# Reading an antibody interface with ribosomal protein L7/L12

The target, 50S ribosomal protein L7/L12 from Marispirochaeta (possibly a single domain): MARAKSYYFIIDRLTPEKALLLKRGLLELSAVTDVKVDTRTSLAEVKATRKIEEDVKTACSLAGLELRTRIDRKDF

The starting antibody Fv: VH: EVQLVESGGGLVQPGGSLRLSCAASGFTSRLSFMHWVRQAPGKGLEWVSAILIIIDATYYADSVKGRFTISRDNSKNTLYLQMNSLRAEDTAVYYCAREIFSESSFPLGMDVWGQGTLVTVSS VL: DIQMTQSPSSLSASVGDRVTITCQASQDISKKLNWYQQKPGKAPKLLIYDATTLQTGVPSRFSGSGSGTDFTFTISSLQPEDIATYYCQQSLESRLTFGQGTKVEIK

Computed backbone of the complex, before any changes:
Amino acid sequence: MARAKSYYFIIDRLTPEKALLLKRGLLELSAVTDVKVDTRTSLAEVKATRKIEEDVKTACSLAGLELRTRIDRKDF
Amino acid sequence: EVQLVESGGGLVQPGGSLRLSCAASGFTSRLSFMHWVRQAPGKGLEWVSAILIIIDATYYADSVKGRFTISRDNSKNTLYLQMNSLRAEDTAVYYCAREIFSESSFPLGMDVWGQGTLVTVSS
Amino acid sequence: DIQMTQSPSSLSASVGDRVTITCQASQDISKKLNWYQQKPGKAPKLLIYDATTLQTGVPSRFSGSGSGTDFTFTISSLQPEDIATYYCQQSLESRLTFGQGTKVEIK
């Protein structure tokens, strides 16, 4: 069983309402175990058992959000 | 290792304009905010404006919105505050400050500050 | 905007005393609260972030506690170099706000 890893994204146009929509949409995916979205920093952390950038991009589009970039750990 | 140095303060009449600069030296993460914080003589700290570096998103206190503009020049590693329509209540020492992110705590507070530059708005 | 109210506005204490400063937010801010020290004529210095976490290099006599709306900053044994004004600051919203400050003096 693959262990969940944290994936980090910068997502533009966040509001509290859209952040909730994004979180709910991503948690419907079986690969996703946790989602944290911070509207102040535009930073989202998605814990998943596989690479999920394309799923995040789709979920952002459906919520009226823009995925700007993935963040690598070296960026911190 | 990061140092911030403000400049551009001075005496200006009400209704005037002034541009503050904040020169940053050392490594600066793109996962950060840069802030302007001011302090009127004998008074407390007042947050003024911020820019989220990675996407250039800008934020303003209501007291300055529409009059002040935060910007930066990435090629010169410099933060600016353009101050228009200045009022006596804008008289303060203006600090620039950095606020970084971590994986576990976003964000971590303003961990690097400049020395401040004085702006005096008086007739 | 989220209002931050500090208490007391000023205090005098002796070297070695325990000093307590409180900060109250006008709404639940979880643990999104920072504490700064500003010595006379100097820029502020971050002491504590996320309500309880000491910044690197900050002496262990400084501590913070609380969550939600009620927060406490403590100096366990006041030292002469702790003469300063202390500020809380909420970091929940993009438009940041500071408390009005607490001036700490030595008797």
């Amino acid at each position: 069983m693959a262990r969940a890893k944290s994936y980090y994204f910068i997502i533009d146009r966040l509001t509290p309402e859209k952040a909730l929509l994004l979180k709910r949409g991503l948690l419907e995916l079986s690969a996703v175990t946790d989602v944290k979205v911070d509207t102040r920093t535009s930073l989202a952390e998605v814990k998943a058992t596989r690479k999920i950038e394309e799923d995040v991009k789709t979920a952002c589009s459906l919520a009226g959000l823009e995925l700007r970039t993935r963040i690598d750990r070296k960026d911190f | 290792e990061v140092q911030l140095v403000e400049s551009g303060g001075g005496l200006v009449q009400p209704g005037g304009s002034l541009r503050l600069s904040c020169a940053a030296s050392g490594f600066t993460s793109r996962l950060s905010f840069m802030h302007w914080v001011r302090q009127a003589p004998g008074k407390g700290l007042e947050w003024v404006s911020a820019i989220l570096i990675i996407i250039d998103a800008t934020y303003y206190a209501d007291s300055v919105k529409g009059r002040f503009t935060i910007s930066r020049d990435n090629s010169k590693n410099t933060l600016y505050l353009q101050m228009n329509s200045l009022r006596a209540e804008d008289t303060a020492v203006y600090y620039c400050a950095r606020e970084i992110f971590s994986e576990s705590s976003f964000p971590l507070g303003m961990d690097v500050w400049g020395q401040g530059t004085l702006v005096t708005v008086s007739s | 905007d989220i209002q931050m109210t500090q208490s007391p506005s000023s205090l005098s204490a002796s070297v070695g005393d325990r000093v307590t400063i409180t900060c109250q937010a006008s709404q639940d801010i979880s643990k999104k609260l920072n504490w700064y020290q500003q010595k006379p004529g100097k820029a502020p210095k971050l002491l504590i972030y996320d309500a309880t976490t000491l910044q690197t290099g900050v002496p262990s006599r400084f501590s913070g506690s609380g969550s939600g709306t009620d927060f406490t900053f403590t100096i366990s044994s006041l030292q002469p170099e702790d003469i300063a004004t202390y500020y809380c600051q909420q970091s929940l919203e993009s438009r940041l706000t500071f408390g009005q400050g607490t001036k700490v003096e030595i008797k």

The site spans target strand residues, including Y8, I10, D38, L43, R68 and I71, a loop bearing R40 and T41, and the C-terminal stretch with R73, D75 and F76. Antibody residues always carry VH or VL and are numbered sequentially along each chain; residues without a prefix belong to the target. All structures and binding effects here are computed, and none is measured in a laboratory.

## The R40 loop and the C-terminal patch

The first mutant combines VH F33V and VH S102G. The phenylalanine rests against R40 and T41, while the serine grazes F76. Predicted affinity is essentially unchanged. The valine has no lasting contact and the glycine still grazes F76, so the aromatic ring appears dispensable here. The starting design remains the current lead.

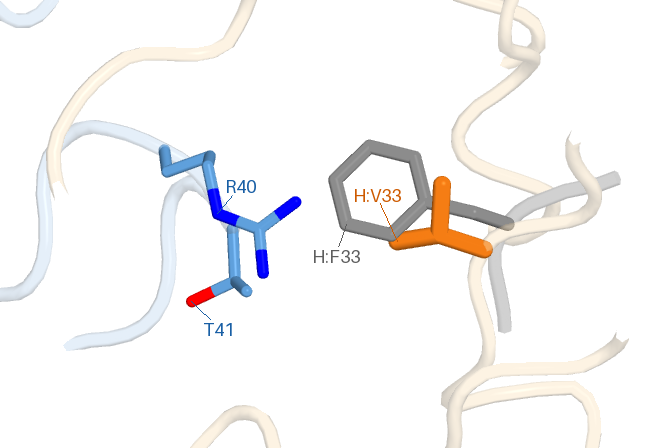
VH F33V beside R40 and T41, with the old side chain gray, the new one orange and target residues blue. The close-ups each come from a single predicted structure, whose polar contacts are dashed; the text counts only contacts that most of the models share.

Next come VH E103P and VL L92Q. In CDR-H3, the glutamate lies against R73 and F76 and forms a salt bridge with R73; the leucine only brushes R40. This mutant is predicted to bind better and becomes the current lead. Proline contacts Y8, R73 and F76, the glutamine stays peripheral, and VH L31 reaches I10. A rigid ring against aromatic side chains may outweigh the lost salt bridges, both to R73 and from VH R30 to D75, though neither swap is tested alone.

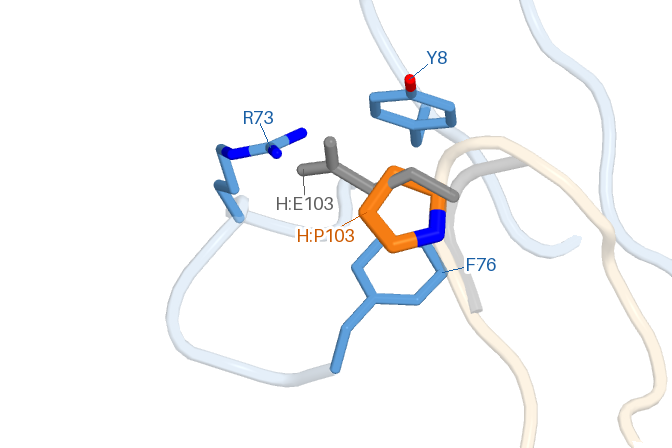
VH E103P with Y8, R73 and F76.

VH F33Y, VH Y59W and VH P107D replace, respectively, the ring against R40 and T41, a tyrosine skimming R40 and a proline touching T41. The modelled interaction gets weaker. The new tyrosine hydrogen-bonds to the R40 backbone, while the tryptophan finds no partner. The aspartate pairs with R40 but also approaches D38, and that repulsion may cancel the benefit.

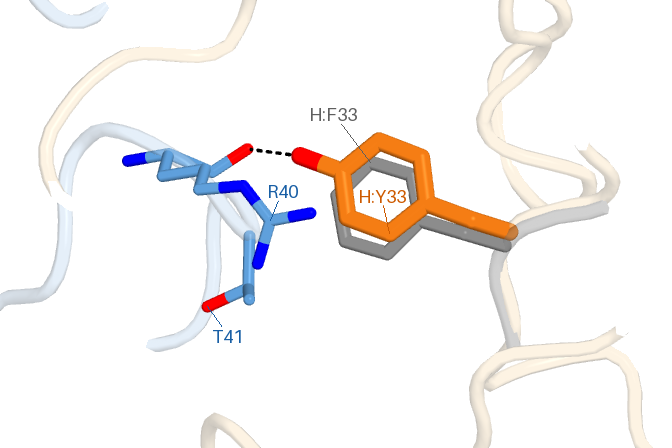
VH F33Y next to R40 and T41.

## CDR-H2 and CDR-L3

In CDR-H2, VH I55A shortens a side chain lying against R68, and VH Y59F removes the hydroxyl from a residue that skims R40. Predicted affinity falls. Alanine only grazes D12 and R68, the phenylalanine makes no consistent contact, and VH L31 loses I10. Reduced nonpolar coverage of the strands is a plausible cause.

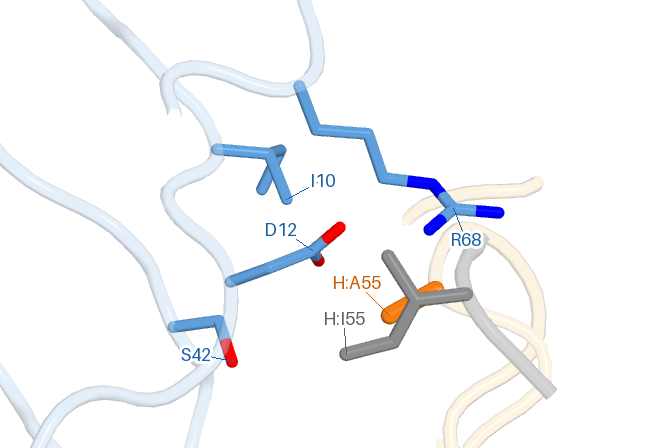
VH I55A among I10, D12, S42 and R68.

VL S91G and VL L96G remove a serine at the fringe of R40 and a leucine pressed against it. The pair is computed to be unfavorable. The backbone of VL G91 hydrogen-bonds to R40, but VL G96 loses touch. Arginine's long side chain benefits from nonpolar support, and two glycines may also loosen CDR-L3.

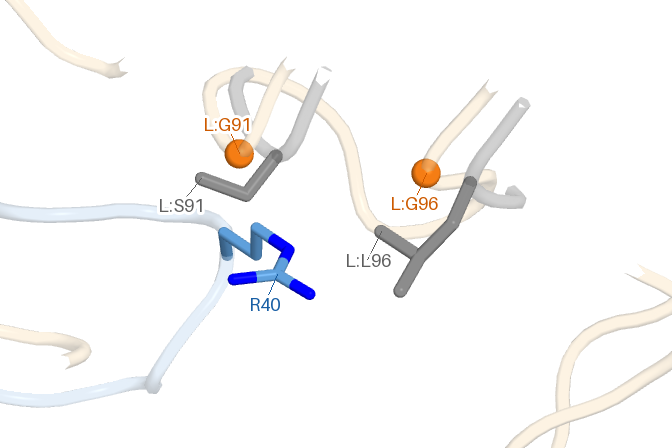
VL S91G and VL L96G around R40.

## CDR-H1 and its neighbors

VH F33M again replaces the ring on R40 and T41, this time with VL E93Y at a position that scarcely meets R40. The modelled interaction holds about level, and the current lead stays. Methionine keeps only T41, and the tyrosine remains marginal. VH L31 trades some contacts for others and VH R30 regains its D75 salt bridge, suggesting that CDR-H1 can settle in comparable ways.

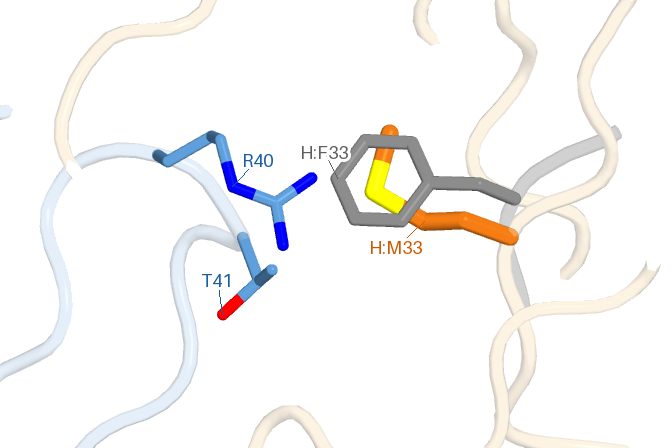
VH F33M near R40 and T41.

VH L31G and VH I54G strip two hydrophobic side chains. The leucine touches I10, I71, D75 and F76, and the isoleucine touches I10. The mutant is predicted to bind far worse. It cannot be placed reliably on the target, so its contacts are unknown; lost hydrophobic surface and added flexibility could both contribute.

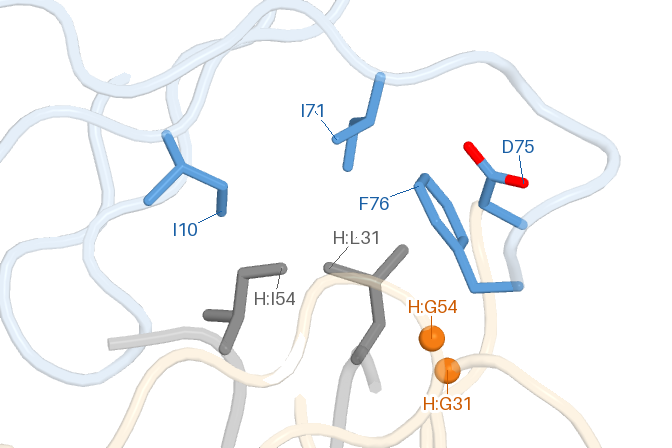
VH L31G and VH I54G with I10, I71, D75 and F76.

VH L31D puts a charge in place of that same leucine, while VH S102R enlarges the serine grazing F76. Predicted affinity falls sharply. Neither new residue holds a contact, VH S29 loses its hydrogen bond to the D75 backbone, and VH P103 leaves R73. Aspartate probably suits this mostly nonpolar patch poorly, especially beside D75, although the arginine may share the blame.

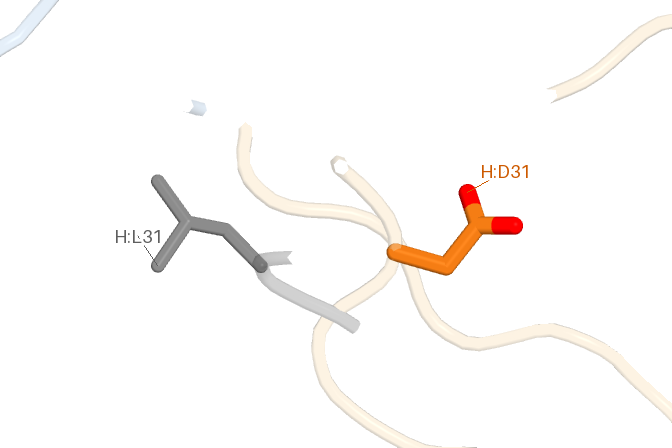
VH L31D with the previous binder overlaid on the new pose, where no target residue is near enough to draw.

## CDR-H3 and the loops around it

VH L52R replaces a leucine resting on T41, and VH P103E restores glutamate where proline meets Y8, R73 and F76. The combination is computed to be unfavorable. Arginine hydrogen-bonds to the T41 backbone and glutamate recovers the R73 salt bridge, yet VH L31 loses I10, VH F101 loses F76 and VH F106 loses D38. The added polar bonds apparently do not repay the looser fit.

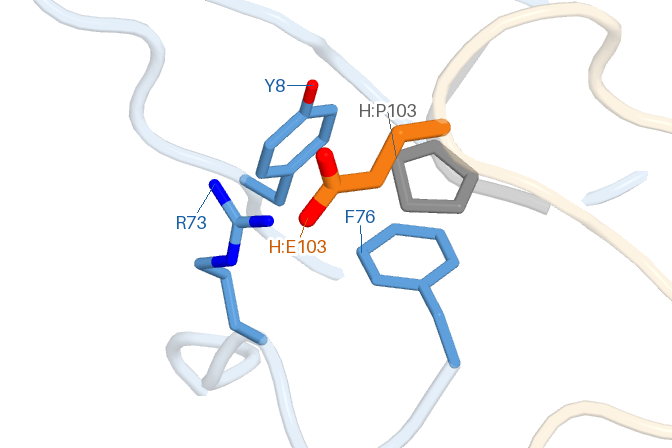
VH P103E facing Y8, R73 and F76.

The same leucine and proline change in VH L52K and VH P103V, joined by VH I55F at the R68 contact. The modelled interaction gets weaker. Lysine hydrogen-bonds to S42 and the R40 backbone, phenylalanine spreads across I10, D12, S42 and R68, and valine keeps proline's partners. Apart from the loss of the bond between VH S29 and D75, the contacts offer little explanation.

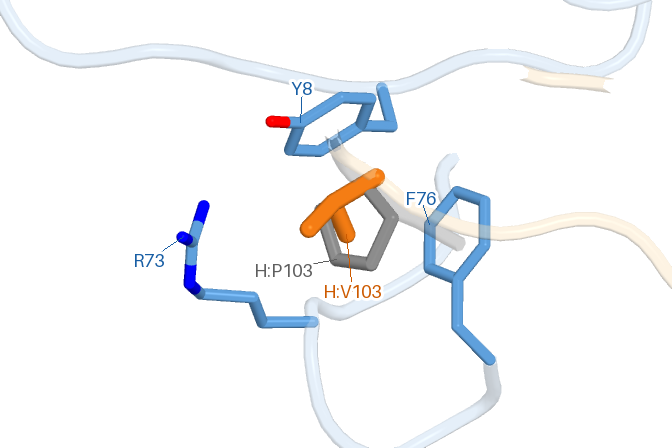
VH P103V alongside Y8, R73 and F76.

Another mutant carries VH I100K, VH F101L and VL S94W. The isoleucine has no regular partner, the phenylalanine touches T41 and F76, and the serine brushes R40. Predicted affinity rises, and all three swaps enter the current lead. Lysine grazes F76, leucine retains T41, and tryptophan both lies against R40 and hydrogen-bonds to its backbone. That dual role makes the tryptophan a likely contributor, though it is not isolated and CDR-H1 contacts shift too.

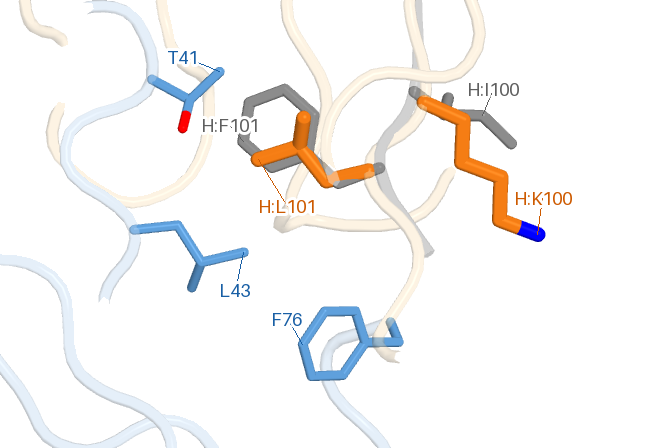
VH F101L and VH I100K with T41, L43 and F76.

VH F33Y returns, now paired with VH F106N. The first phenylalanine touches just T41 at this stage; the second covers K36, D38 and L43. This mutant is predicted to bind better and takes over as the current lead. Tyrosine hydrogen-bonds to the backbone at R40 and T41, VL S91 gains a bond to R40, and asparagine makes no persistent contact. A tighter polar grip on the loop may explain the result. Tyrosine's earlier setback could then reflect its companion swaps or its different surroundings.

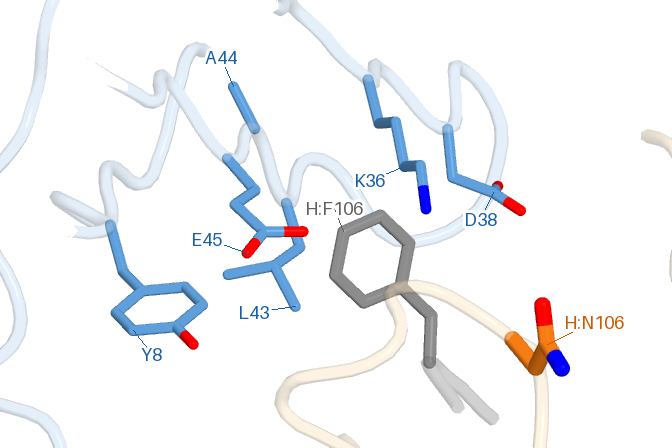
VH F106N near Y8, K36, D38, L43 and E45.

VH L31P, VH S102L and VH P103R alter the leucine on I71, D75 and F76, the serine skimming L43 and F76, and the proline on Y8, R73 and F76. The trio is computed to be strongly unfavorable. VH P31 misses D75, VH L102 adds nothing, and VH R103 keeps proline's partners but brings positive charge close to R73. Repulsion is a likely factor, and VL S91 also loses its new bond.

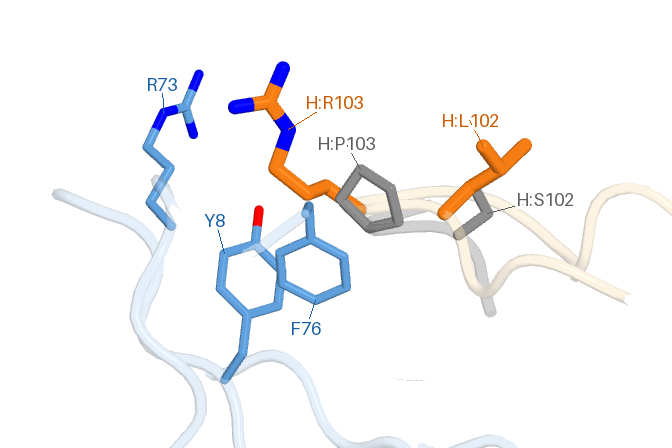
VH P103R and VH S102L beside Y8, R73 and F76.

## The strand face and its flanks

VH Y33F removes the hydroxyl bonded to the R40 loop, VH I55D replaces an isoleucine now touching I10 and R68, and VH P103T changes the proline on the C-terminal patch. Predicted affinity drops steeply. Phenylalanine loses the backbone bonds, aspartate merely skims I10, R68 and T69, and threonine misses R73. Several areas loosen together, so no single cause stands out.

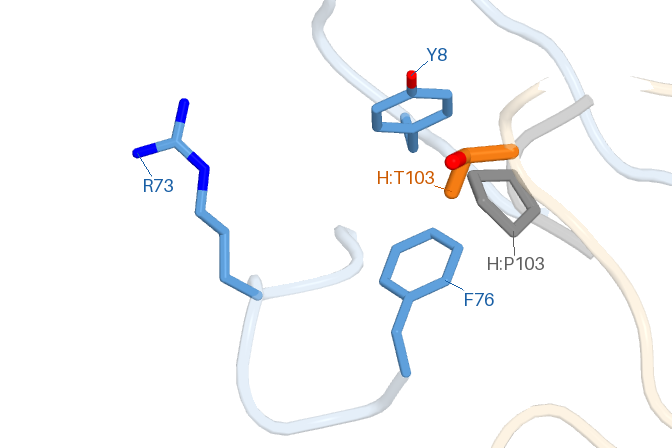
VH P103T with Y8, R73 and F76.

VH I54A and VH I55L change the isoleucines lying on T69 and on I10 and R68, respectively, while VH S102Y enlarges the serine near L43 and F76. The modelled interaction gets much weaker. Alanine loses contact, leucine keeps both partners, and tyrosine only brushes L43. VH Y33 and VL S91 each lose a bond to R40, suggesting that the disturbance spreads across the site.

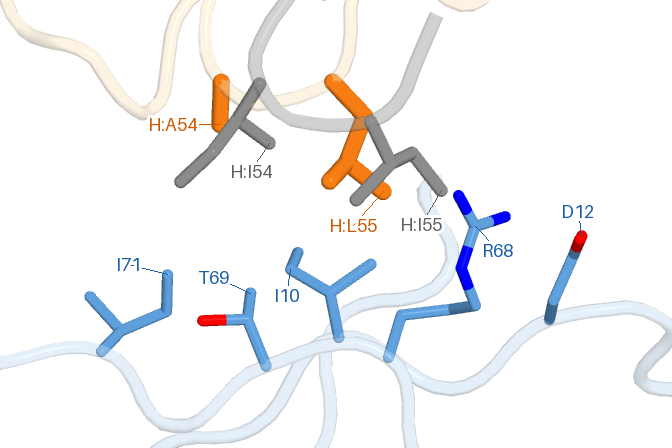
VH I55L and VH I54A over I10, D12, R68, T69 and I71.

VH P103A trims the proline on Y8, R73 and F76, and VH S105G removes a serine loosely bordering K36, D38, T41, L43 and E45. The mutant is predicted to bind far worse. Alanine retains only F76, glycine stays marginal, and VH L31 loses I71. Both swaps could make CDR-H3 more flexible, besides shrinking its contact surface.

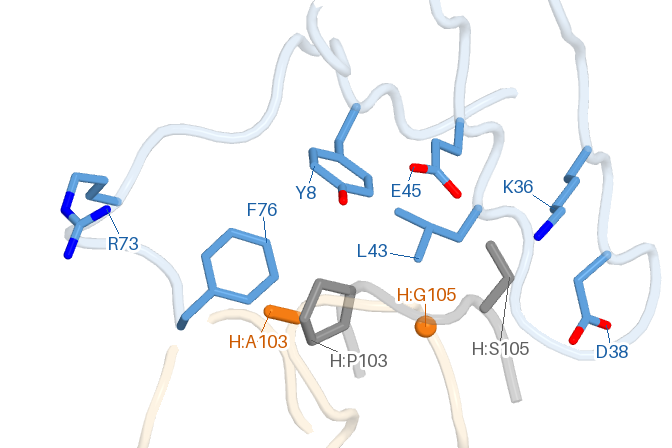
VH P103A and VH S105G with Y8, D38, L43, R73 and F76.

## Around R40 and D38

VH L101F restores phenylalanine at a T41 contact, and VL W94H replaces the tryptophan that covers R40 and bonds to its backbone. Predicted affinity falls a long way. Both new rings still touch those partners, but histidine lacks the backbone bond. The bonds from VH Y33 to T41 and from VL S91 to R40 also vanish, hinting that these interactions support one another.

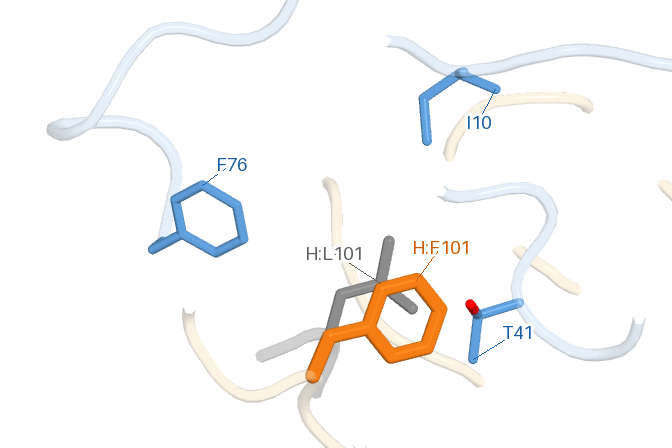
VH L101F near I10, T41 and F76.

VH I55G, VL K32Y and VL Q92E replace the isoleucine on I10 and R68, a CDR-L1 lysine salt-bridged to D38, and a glutamine grazing T39 and R40. Together they are computed to be highly unfavorable. No trustworthy bound arrangement emerges. Removing a hydrophobic contact and a charge pair at once could explain this, but the separate effects are unknown.

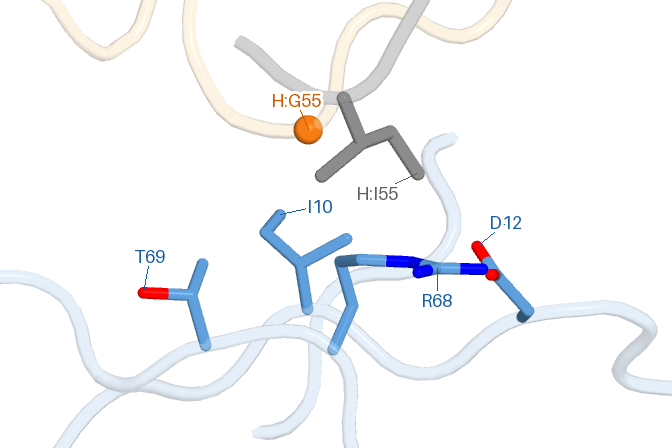
VH I55G with I10, D12, R68 and T69.

## What this target asks of a binder

The best design overall carries VH F33Y, VH I100K, VH F101L, VH E103P, VH F106N, VL L92Q and VL S94W. It is predicted to bind far better than the start, with a confidently modelled interface.

Its sequence: VH: EVQLVESGGGLVQPGGSLRLSCAASGFTSRLSYMHWVRQAPGKGLEWVSAILIIIDATYYADSVKGRFTISRDNSKNTLYLQMNSLRAEDTAVYYCAREKLSPSSNPLGMDVWGQGTLVTVSS VL: DIQMTQSPSSLSASVGDRVTITCQASQDISKKLNWYQQKPGKAPKLLIYDATTLQTGVPSRFSGSGSGTDFTFTISSLQPEDIATYYCQQSQEWRLTFGQGTKVEIK

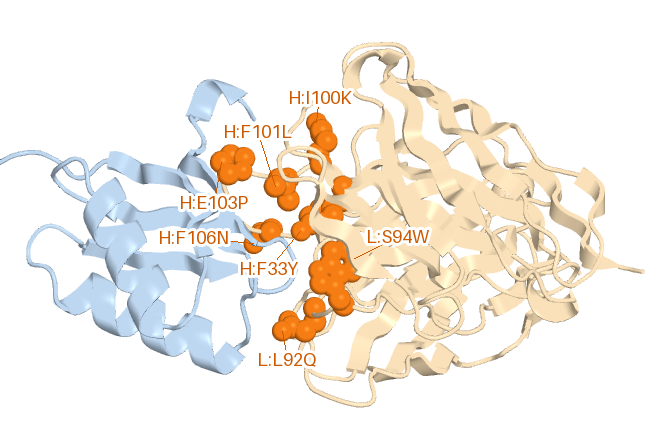
The whole final complex, with the target pale blue, the binder pale orange and side chains that differ from the start as orange spheres.

Because the swaps come in groups, individual preferences remain inferences. The predictions favor enclosing the R40 loop with both polar and nonpolar groups. VH Y33 and VL W94 offer aromatic side chains that hydrogen-bond to its backbone, VH E99 and VL S91 engage R40 itself, and VL K32 pairs with D38. VL L96 supports R40, while VH L101 and VH P107 cover T41.

Elsewhere the predictions favor aliphatic side chains: VH L31 against I71, D75 and F76, VH I54 and VH I55 along the strands, and the rigid VH P103 against Y8, R73 and F76. VH 102 seems best kept small, since every mutant with a bulky residue there is predicted to bind far worse.

The modelled results argue against shrinking these hydrophobic anchors, putting charges at VH 31, VH 52 or VH 55, and placing like charges beside D38 or R73. An extra salt bridge is no guarantee: the one from VH R30 to D75 appears in mutants with higher, lower and unchanged predicted affinity.